A binder for this site on RuvC, the nuclease that resolves Holliday junctions, faces a mixed chemical problem. The largely helical surface sets greasy side chains among positive charges and exposed backbone, so covering the nonpolar parts risks stripping water from polar groups that then need partners. All structures and binding outcomes here are computational estimates, and none has been measured.

The target sequence is: MMNANRLPTRILGLDPGLRRTGWGVLAVEGSRMTHIAHGVITPDEKAEFADRLLHLFEGITAVIEQHRPDEAAVEEVFLNTNAQSTLKLGHARAAALIAPARAGLLVAEYSTRLVKKAVVGTGAADKAQIGFMIARLLPTAGKTTADCADALAVAITHANLRVANRRVA

The starting minibinder is: MSLEELQEKLWKKIFNKYFLAYEKAKKGADKKVIEEAIDEVDRLEEIGSKNGSTKPEYAAAIITQKQFLESLLEEFERNQ

Folding the sequences together gives this model.
Amino acid sequence: MMNANRLPTRILGLDPGLRRTGWGVLAVEGSRMTHIAHGVITPDEKAEFADRLLHLFEGITAVIEQHRPDEAAVEEVFLNTNAQSTLKLGHARAAALIAPARAGLLVAEYSTRLVKKAVVGTGAADKAQIGFMIARLLPTAGKTTADCADALAVAITHANLRVANRRVA
Amino acid sequence: MSLEELQEKLWKKIFNKYFLAYEKAKKGADKKVIEEAIDEVDRLEEIGSKNGSTKPEYAAAIITQKQFLESLLEEFERNQ
Repeated sequence: MMNANRLPTRILGLDPGLRRTGWGVLAVEGSRMTHIAHGVITPDEKAEFADRLLHLFEGITAVIEQHRPDEAAVEEVFLNTNAQSTLKLGHARAAALIAPARAGLLVAEYSTRLVKKAVVGTGAADKAQIGFMIARLLPTAGKTTADCADALAVAITHANLRVANRRVA
Repeated sequence: MSLEELQEKLWKKIFNKYFLAYEKAKKGADKKVIEEAIDEVDRLEEIGSKNGSTKPEYAAAIITQKQFLESLLEEFERNQ
């Protein structure tokens, strides 16, 4: 009988956004990562705010049901200027946290700077550099949009920080 | 120079080489260059492990760098 710890771990990465929330799923076995799926959730901008949050929650729930991740990783968003926009984006991010938490998943959070450091080696990485690394690290993903590449980068960060934390400890 | 600084310097050198190659549709790294880079990353990983002082994010970057180099080596071997 196989130990559950020997099965590939599926990781869901989330890049929350009011207009577009990117998601990506990869499987990890040892040091090998395999792309499973990715996409974008786009709530109707004309819908009421609560309905847009519900759309995000339900969309992420559907991804979880379809792809059965074991763990979720969500990017922290640094908000620093408009108080009302900051509050709304915080609520959108909360929807992205609640869906995997309700499903019983471990939910980890990573800053944008940390994700860039883990994937490209610098916290100042740009979109082209992130996209380049995703294409090399997950070759079966094909071409990805920036939202999907960012979500997959969050998942890769989680996968490799899990390993790094065990080795360092 | 700290292990984090050595890792970052190595990574910038490797990344720039292969990023530029793909941007210009240039192909192929010398297999020996890839293998030597893997050995150097393995050495940095081993030193960091023994010291226990490497921050998790730089250790994760080392893991990612290794995954990238192994992907390049597999591509080279497929095209033989």

The binder meets the target mainly through its first and third helices. Each design alters the parent, the best sequence so far. Residues numbered above 80 belong to the target, as do Ser31, Arg32 and Met33; all others named are the binder's.

The first design is Y18F/S53A/A61S. Tyr18 and the loop residue Ser53 make no lasting contact, while Ala61, in the third helix, rests on the target's Ala118. Predicted binding is much stronger, and this becomes the parent. Ser61 lightly meets Lys117, Ala118 and Gly121, Phe18 grazes Phe132, Ala53 stays clear, and Phe19 gains Ala128. The helices may sit more snugly, but no single replacement can take the credit.

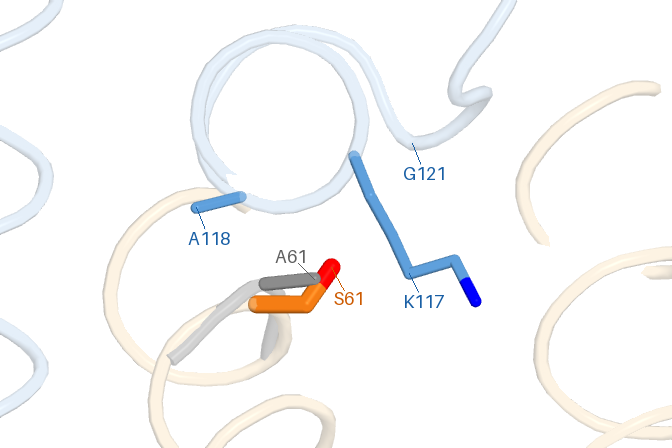
A61S beside the target's Lys117, Ala118 and Gly121, with the old side chain gray, the new one orange and target residues blue. Here and below, any dashes link polar atoms that lie close in one sampled model; only those that persist from model to model count as bonds in the text.

I63L/L72K alters two third-helix residues: Ile63, which lies against Asn160, Val163, Ala164 and Arg167, and Leu72, which touches Arg136. The pair is predicted to be very damaging. Leu63 keeps only Asn160 and Val163, and Lys72 loses contact. Leucine's different branching may fit poorly, and lysine may be repelled by Arg136.

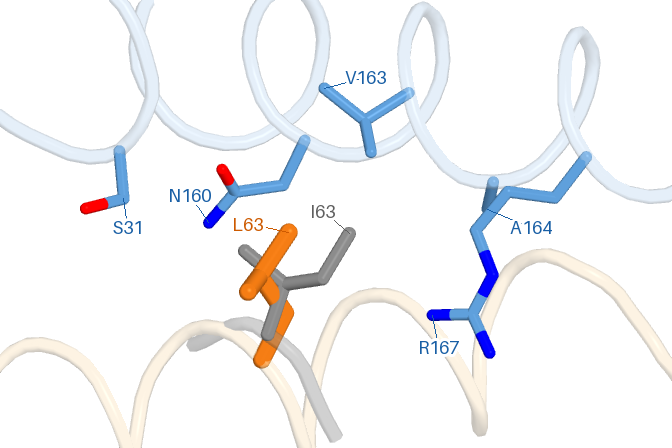
I63L with the target's Asn160, Val163, Ala164 and Arg167.

F19Y/K26L/I63A changes Ile63 together with Phe19, which covers Ala128 and Phe132 from the first helix, and Lys26, a loop residue off the interface. The result is computed to be highly unfavorable. Ala63 reaches only Asn160, Tyr19 loses Ala128, and Leu26 touches nothing on the target. Reduced nonpolar coverage is a likely cause.

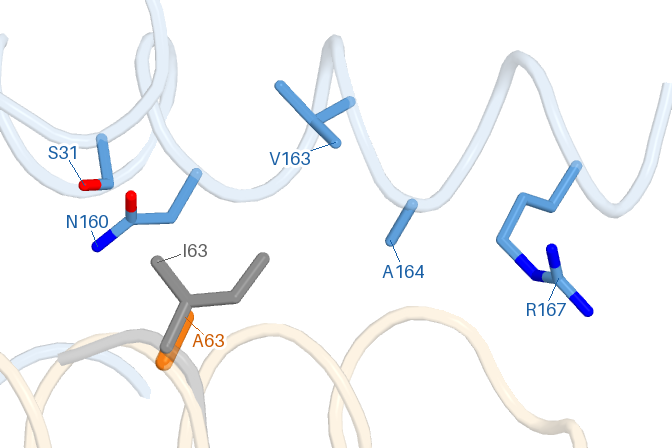
I63A with the target's Asn160, Val163, Ala164 and Arg167.

W11R/F19Y/I63A combines the same replacements at 19 and 63 with one at Trp11, which lies on Gly121 and hydrogen-bonds to the backbone of Val120. Predicted binding is far weaker, and no reliable complex emerges. Because F19Y and I63A have already fared poorly together, this says little about Arg11.

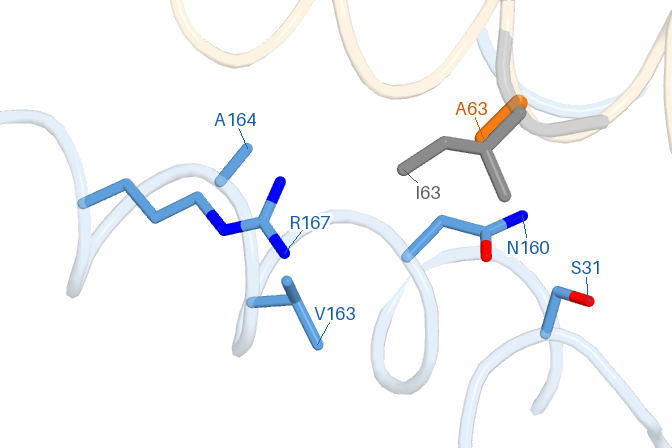
I63A near the target's Ser31, Asn160, Val163 and Arg167.

In E8L/F15M/S61F, Glu8 and Ser61 both start out brushing Lys117 and Gly121, while Phe15 nestles among Val120, Gln129, Phe132 and Met133. The combination is predicted to be severely damaging. Its placement is too uncertain to read contacts from, but losing the ring at 15 and crowding position 61 are both plausible costs.

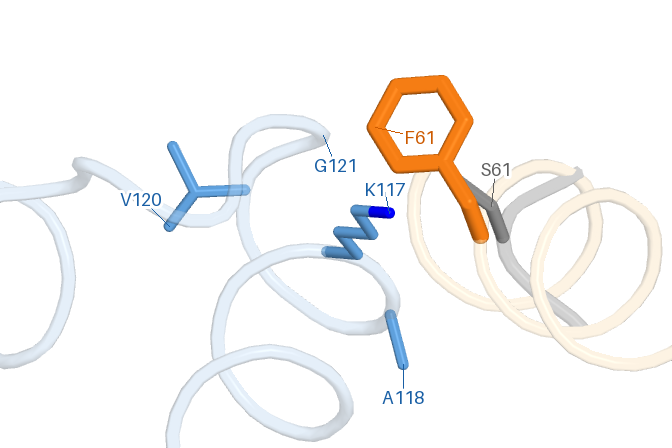
S61F beside the target's Lys117, Ala118, Val120 and Gly121.

F15Y/A60N replaces that same Phe15 and also Ala60, which sits against Asn160 and Leu161. This is computed to be strongly unfavorable, with no dependable binding arrangement. Both replacements add polar groups in close quarters, where they may lose water without finding partners.

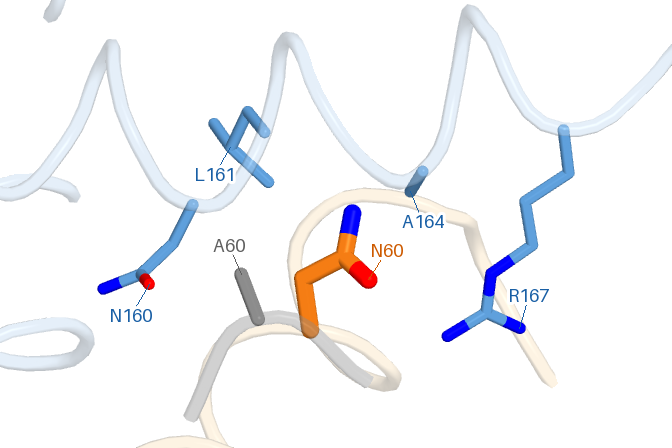
A60N with the target's Asn160, Leu161, Ala164 and Arg167.

Y22W/S61M enlarges Tyr22, which spans Phe132 and Arg136, and Ser61, next to Ala118. Predicted binding is much weaker. Trp22 retains only Phe132 and Met61 only Gly121, although Pro56 and Ala59 gain contacts with Asn165 and Ala164. The added bulk may shift the binder instead of filling empty space.

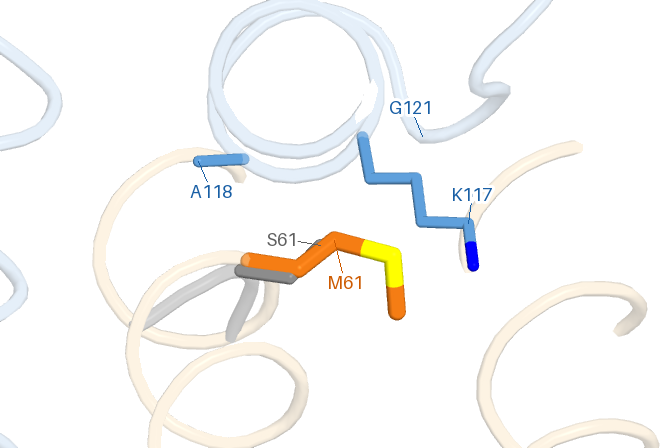
S61M beside the target's Lys117, Ala118 and Gly121.

Next, E23Q/A60V changes Glu23, which touches Phe132, and Ala60, the neighbor of Asn160 and Leu161. The design is predicted to be highly damaging. Gln23 loses contact, while Val60 adds Ala118 and Glu8 pairs with Lys117. However, Tyr22 leaves Arg136 and Gln67 leaves Met33, suggesting that extra volume at 60 disturbs the fit farther away.

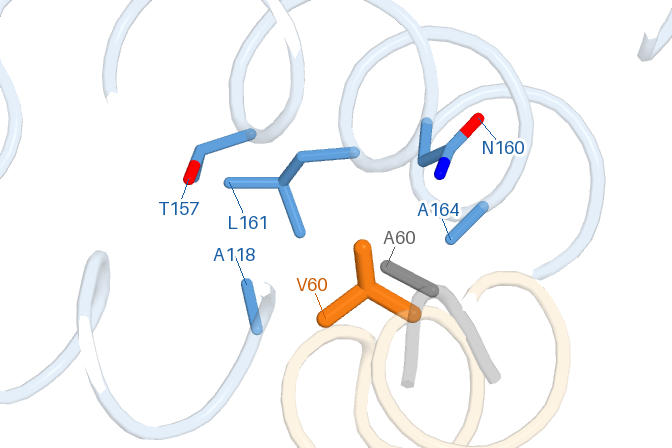
A60V among the target's Ala118, Thr157, Asn160 and Leu161.

I63Y/F68Y places tyrosines at Ile63, beside Val163 and Ala164, and at Phe68, which lies against Phe132, Met133 and Arg136. The computed effect is very unfavorable, and the binder cannot be placed with confidence. A ring may be the wrong shape at 63, or a hydroxyl costly to bury at 68.

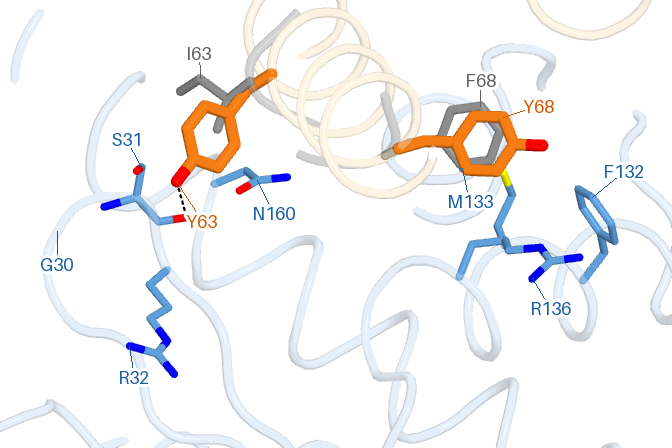
F68Y and I63Y with the target's Ser31, Phe132, Met133, Arg136 and Asn160.

F18T/Y22S/E23A shortens first-helix residues that all touch Phe132, Phe18 only faintly; Tyr22 also meets Arg136. Predicted binding becomes far weaker. None of the new side chains stays in contact, and Phe15 loses Val120. The design probably leaves too much of the Phe132 patch uncovered.

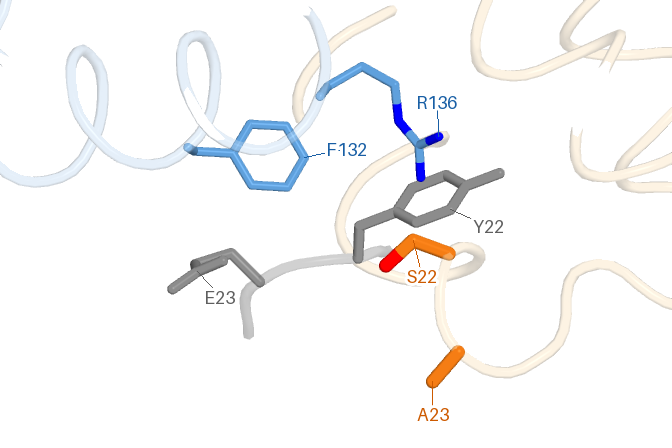
Y22S and E23A opposite the target's Phe132 and Arg136.

F15M/Y22F/L72D alters Phe15, between Val120 and Met133, along with Tyr22 and Leu72, both touching Arg136. It is predicted to be very damaging. Asp72 forms a salt bridge with Arg136, but Phe22 keeps only Phe132, and Met15 merely skims Val120 and Gly121. An exposed ion pair seemingly cannot repay the lost aromatic packing.

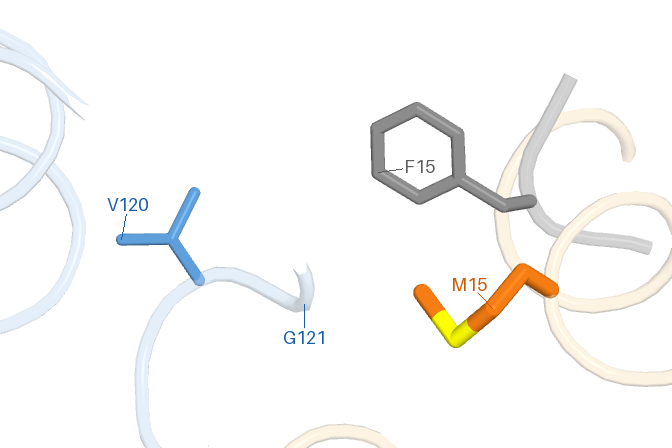
F15M near the target's Val120 and Gly121, with the old binder laid onto the new pose.

E57D/Q67P changes Glu57, which touches Leu114, and Gln67, which rests on Met33 and hydrogen-bonds to Asn160 and the backbone of Ser31. This pair is computed to be highly unfavorable and yields no trustworthy complex. Proline cannot make those bonds and tends to break helices, making it the likelier cause.

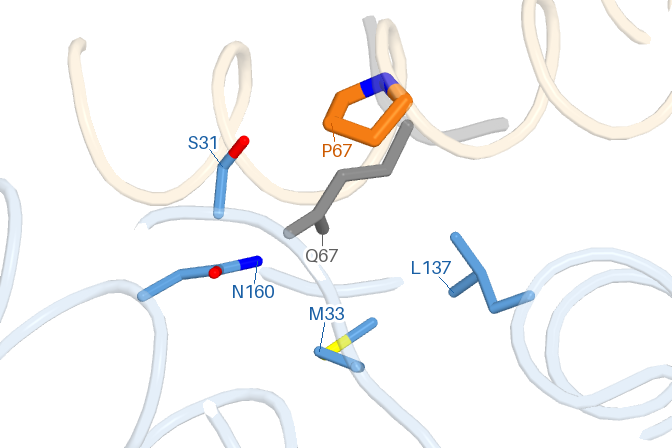
Q67P with the target's Ser31, Met33, Leu137 and Asn160, the variant laid onto the earlier design's pose.

E8H/F15E/F19W reworks the first helix, where Glu8 grazes Lys117, Gly121 and Thr122, and Phe15 and Phe19 share Phe132. Predicted binding is much weaker. His8 makes no lasting contact, Glu15 only brushes Gly121, and Trp19 only brushes Val120. A charge at 15 and a larger ring at 19 may dislodge the helix from the nonpolar patch.

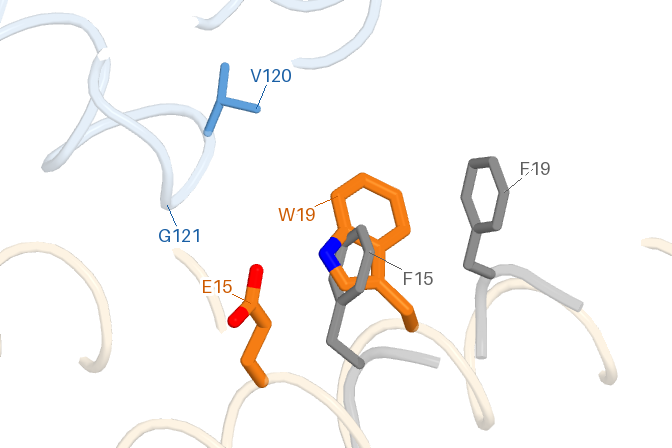
F15E and F19W near the target's Val120 and Gly121, with the old binder laid onto the new pose.

K12R/E75K replaces Lys12, in faint contact with Thr122, and Glu75, which forms a salt bridge with Arg136. The prediction is that this is severely damaging. Arg12 behaves much like the lysine, but Lys75 loses contact, Leu72 leaves Arg136, and Phe19 leaves Ala128. Repulsion between Lys75 and Arg136 could contribute.

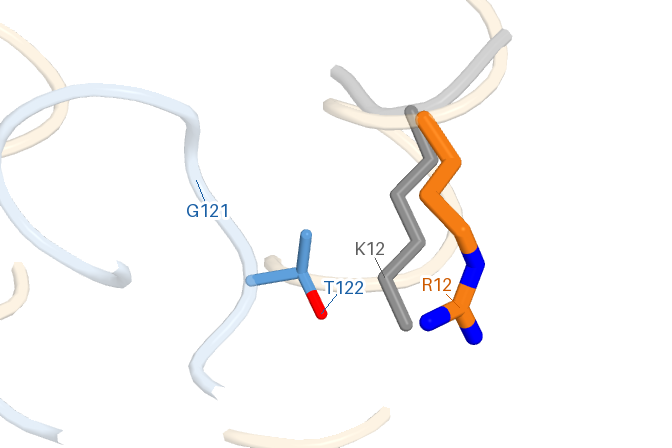
K12R beside the target's Gly121 and Thr122.

F19S/I63Y/F68V changes Phe19 and Phe68, both on Phe132, and Ile63, on the helix bearing Val163. The outcome is computed to be strongly unfavorable. Val68 keeps the old ring's partners, but Ser19 loses contact, Tyr63 turns to Ser31, and Phe15 slips off Phe132. Packing appears to suffer on both sides of the site.

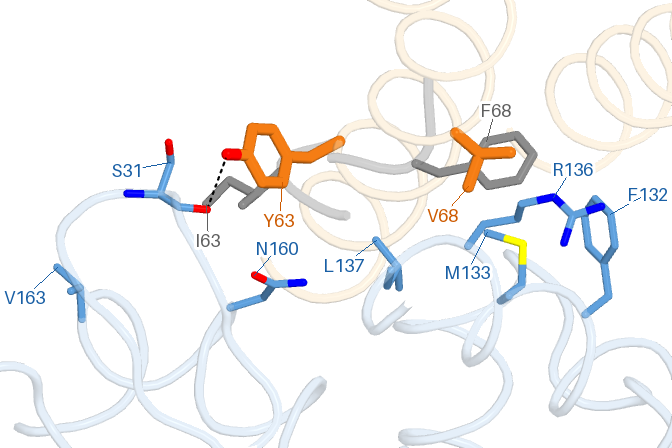
I63Y and F68V with the target's Ser31, Phe132, Met133, Arg136 and Val163.

F15M/I63K puts flexible chains in place of Phe15, by Phe132 and Met133, and Ile63, by Val163 and Arg167. Predicted binding is far weaker. Met15 just grazes Gly121, Lys63 keeps only Asn160, and Phe19 loses both Ala128 and Phe132. As with the other variants here, neither chain seems to reproduce the original's shape.

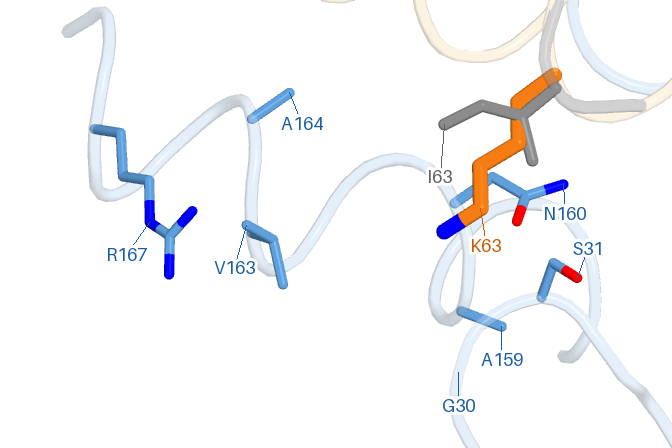
I63K with the target's Asn160, Val163, Ala164 and Arg167.

K12E/F18Y reverses the charge of Lys12, which brushes Thr122, and restores tyrosine at Phe18, which brushes Phe132. It is predicted to be very damaging. Neither new residue holds a contact, and Phe15 and Glu23 lose Phe132. Position 18 may influence how the helix settles, though such faint original contacts do not explain so large an effect.

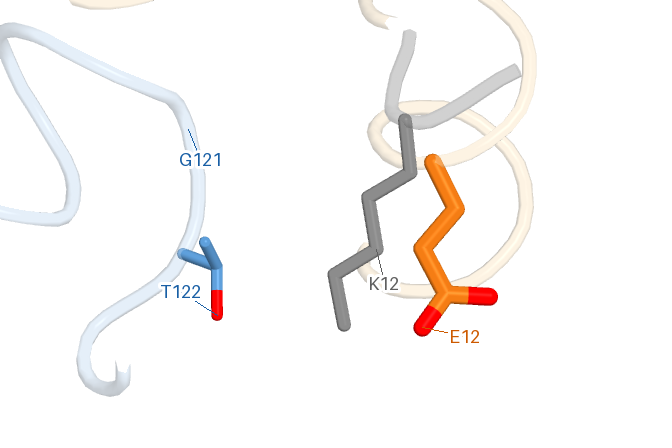
K12E beside the target's Gly121 and Thr122.

W11R/A25G replaces Trp11, with its Gly121 contact and hydrogen bond to the Val120 backbone, and Ala25, a loop residue away from the target. This design is predicted to be advantageous and becomes the parent. Arg11 lies along Gly121 and Thr122 without that bond, and Gly25 stays off the interface. Gln7 gains Lys117, Pro56 gains Asn165 and Ala59 gains Ala164, while Glu23, Leu72 and Glu75 lose their contacts. Arginine may suit this exposed edge, or glycine may ease the turn between helices; their effects are not separated.

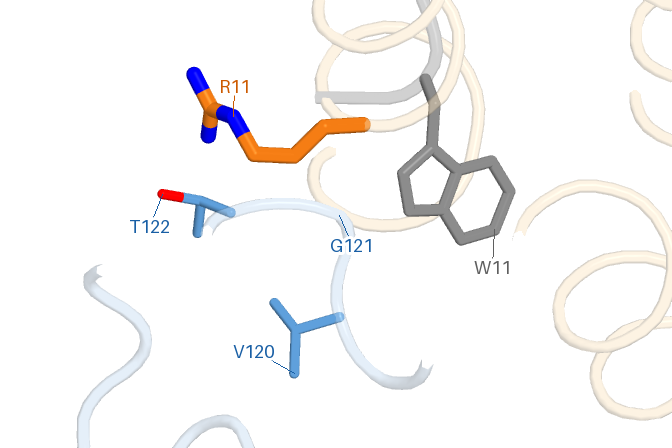
W11R beside the target's Val120, Gly121 and Thr122.

The best design overall carries W11R/Y18F/A25G/S53A/A61S. Its interface is modelled with confidence, and its predicted binding is much stronger than that of the starting minibinder.

Its sequence is: MSLEELQEKLRKKIFNKFFLAYEKGKKGADKKVIEEAIDEVDRLEEIGSKNGATKPEYAASIITQKQFLESLLEEFERNQ

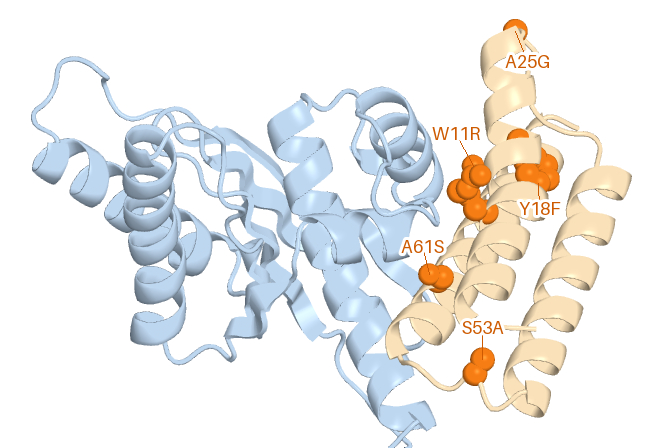
The whole final complex, with the target pale blue, the binder pale orange and side chains that differ from the start as orange spheres.

Since replacements always came in groups, the preferences at individual positions are inferences. The predictions favor an aromatic cluster around the target's Phe132: phenylalanine at binder positions 15, 19 and 68, with Tyr22 extending to Arg136. They also favor isoleucine at 63 against Val163 and Ala164, and small residues at 60 and 61, where Ser61 ends up hydrogen-bonded to the backbone of Lys117.

Polar groups complete the favored fit. Thr64, Gln67 and Ser71 bond to the backbone of Ala118, Ser31 and Arg136, respectively, with Thr64 and Gln67 also bonding to Asn160, and Glu57 pairs with Lys117. The rim seems more adaptable, accepting arginine at 11 and the loss of Glu75's salt bridge. The predictions argue against shrinking the aromatic cluster or making it more polar, reshaping position 63, adding bulk at 60 or 61, putting proline in the middle of the third helix, and placing lysine near the target's Arg136.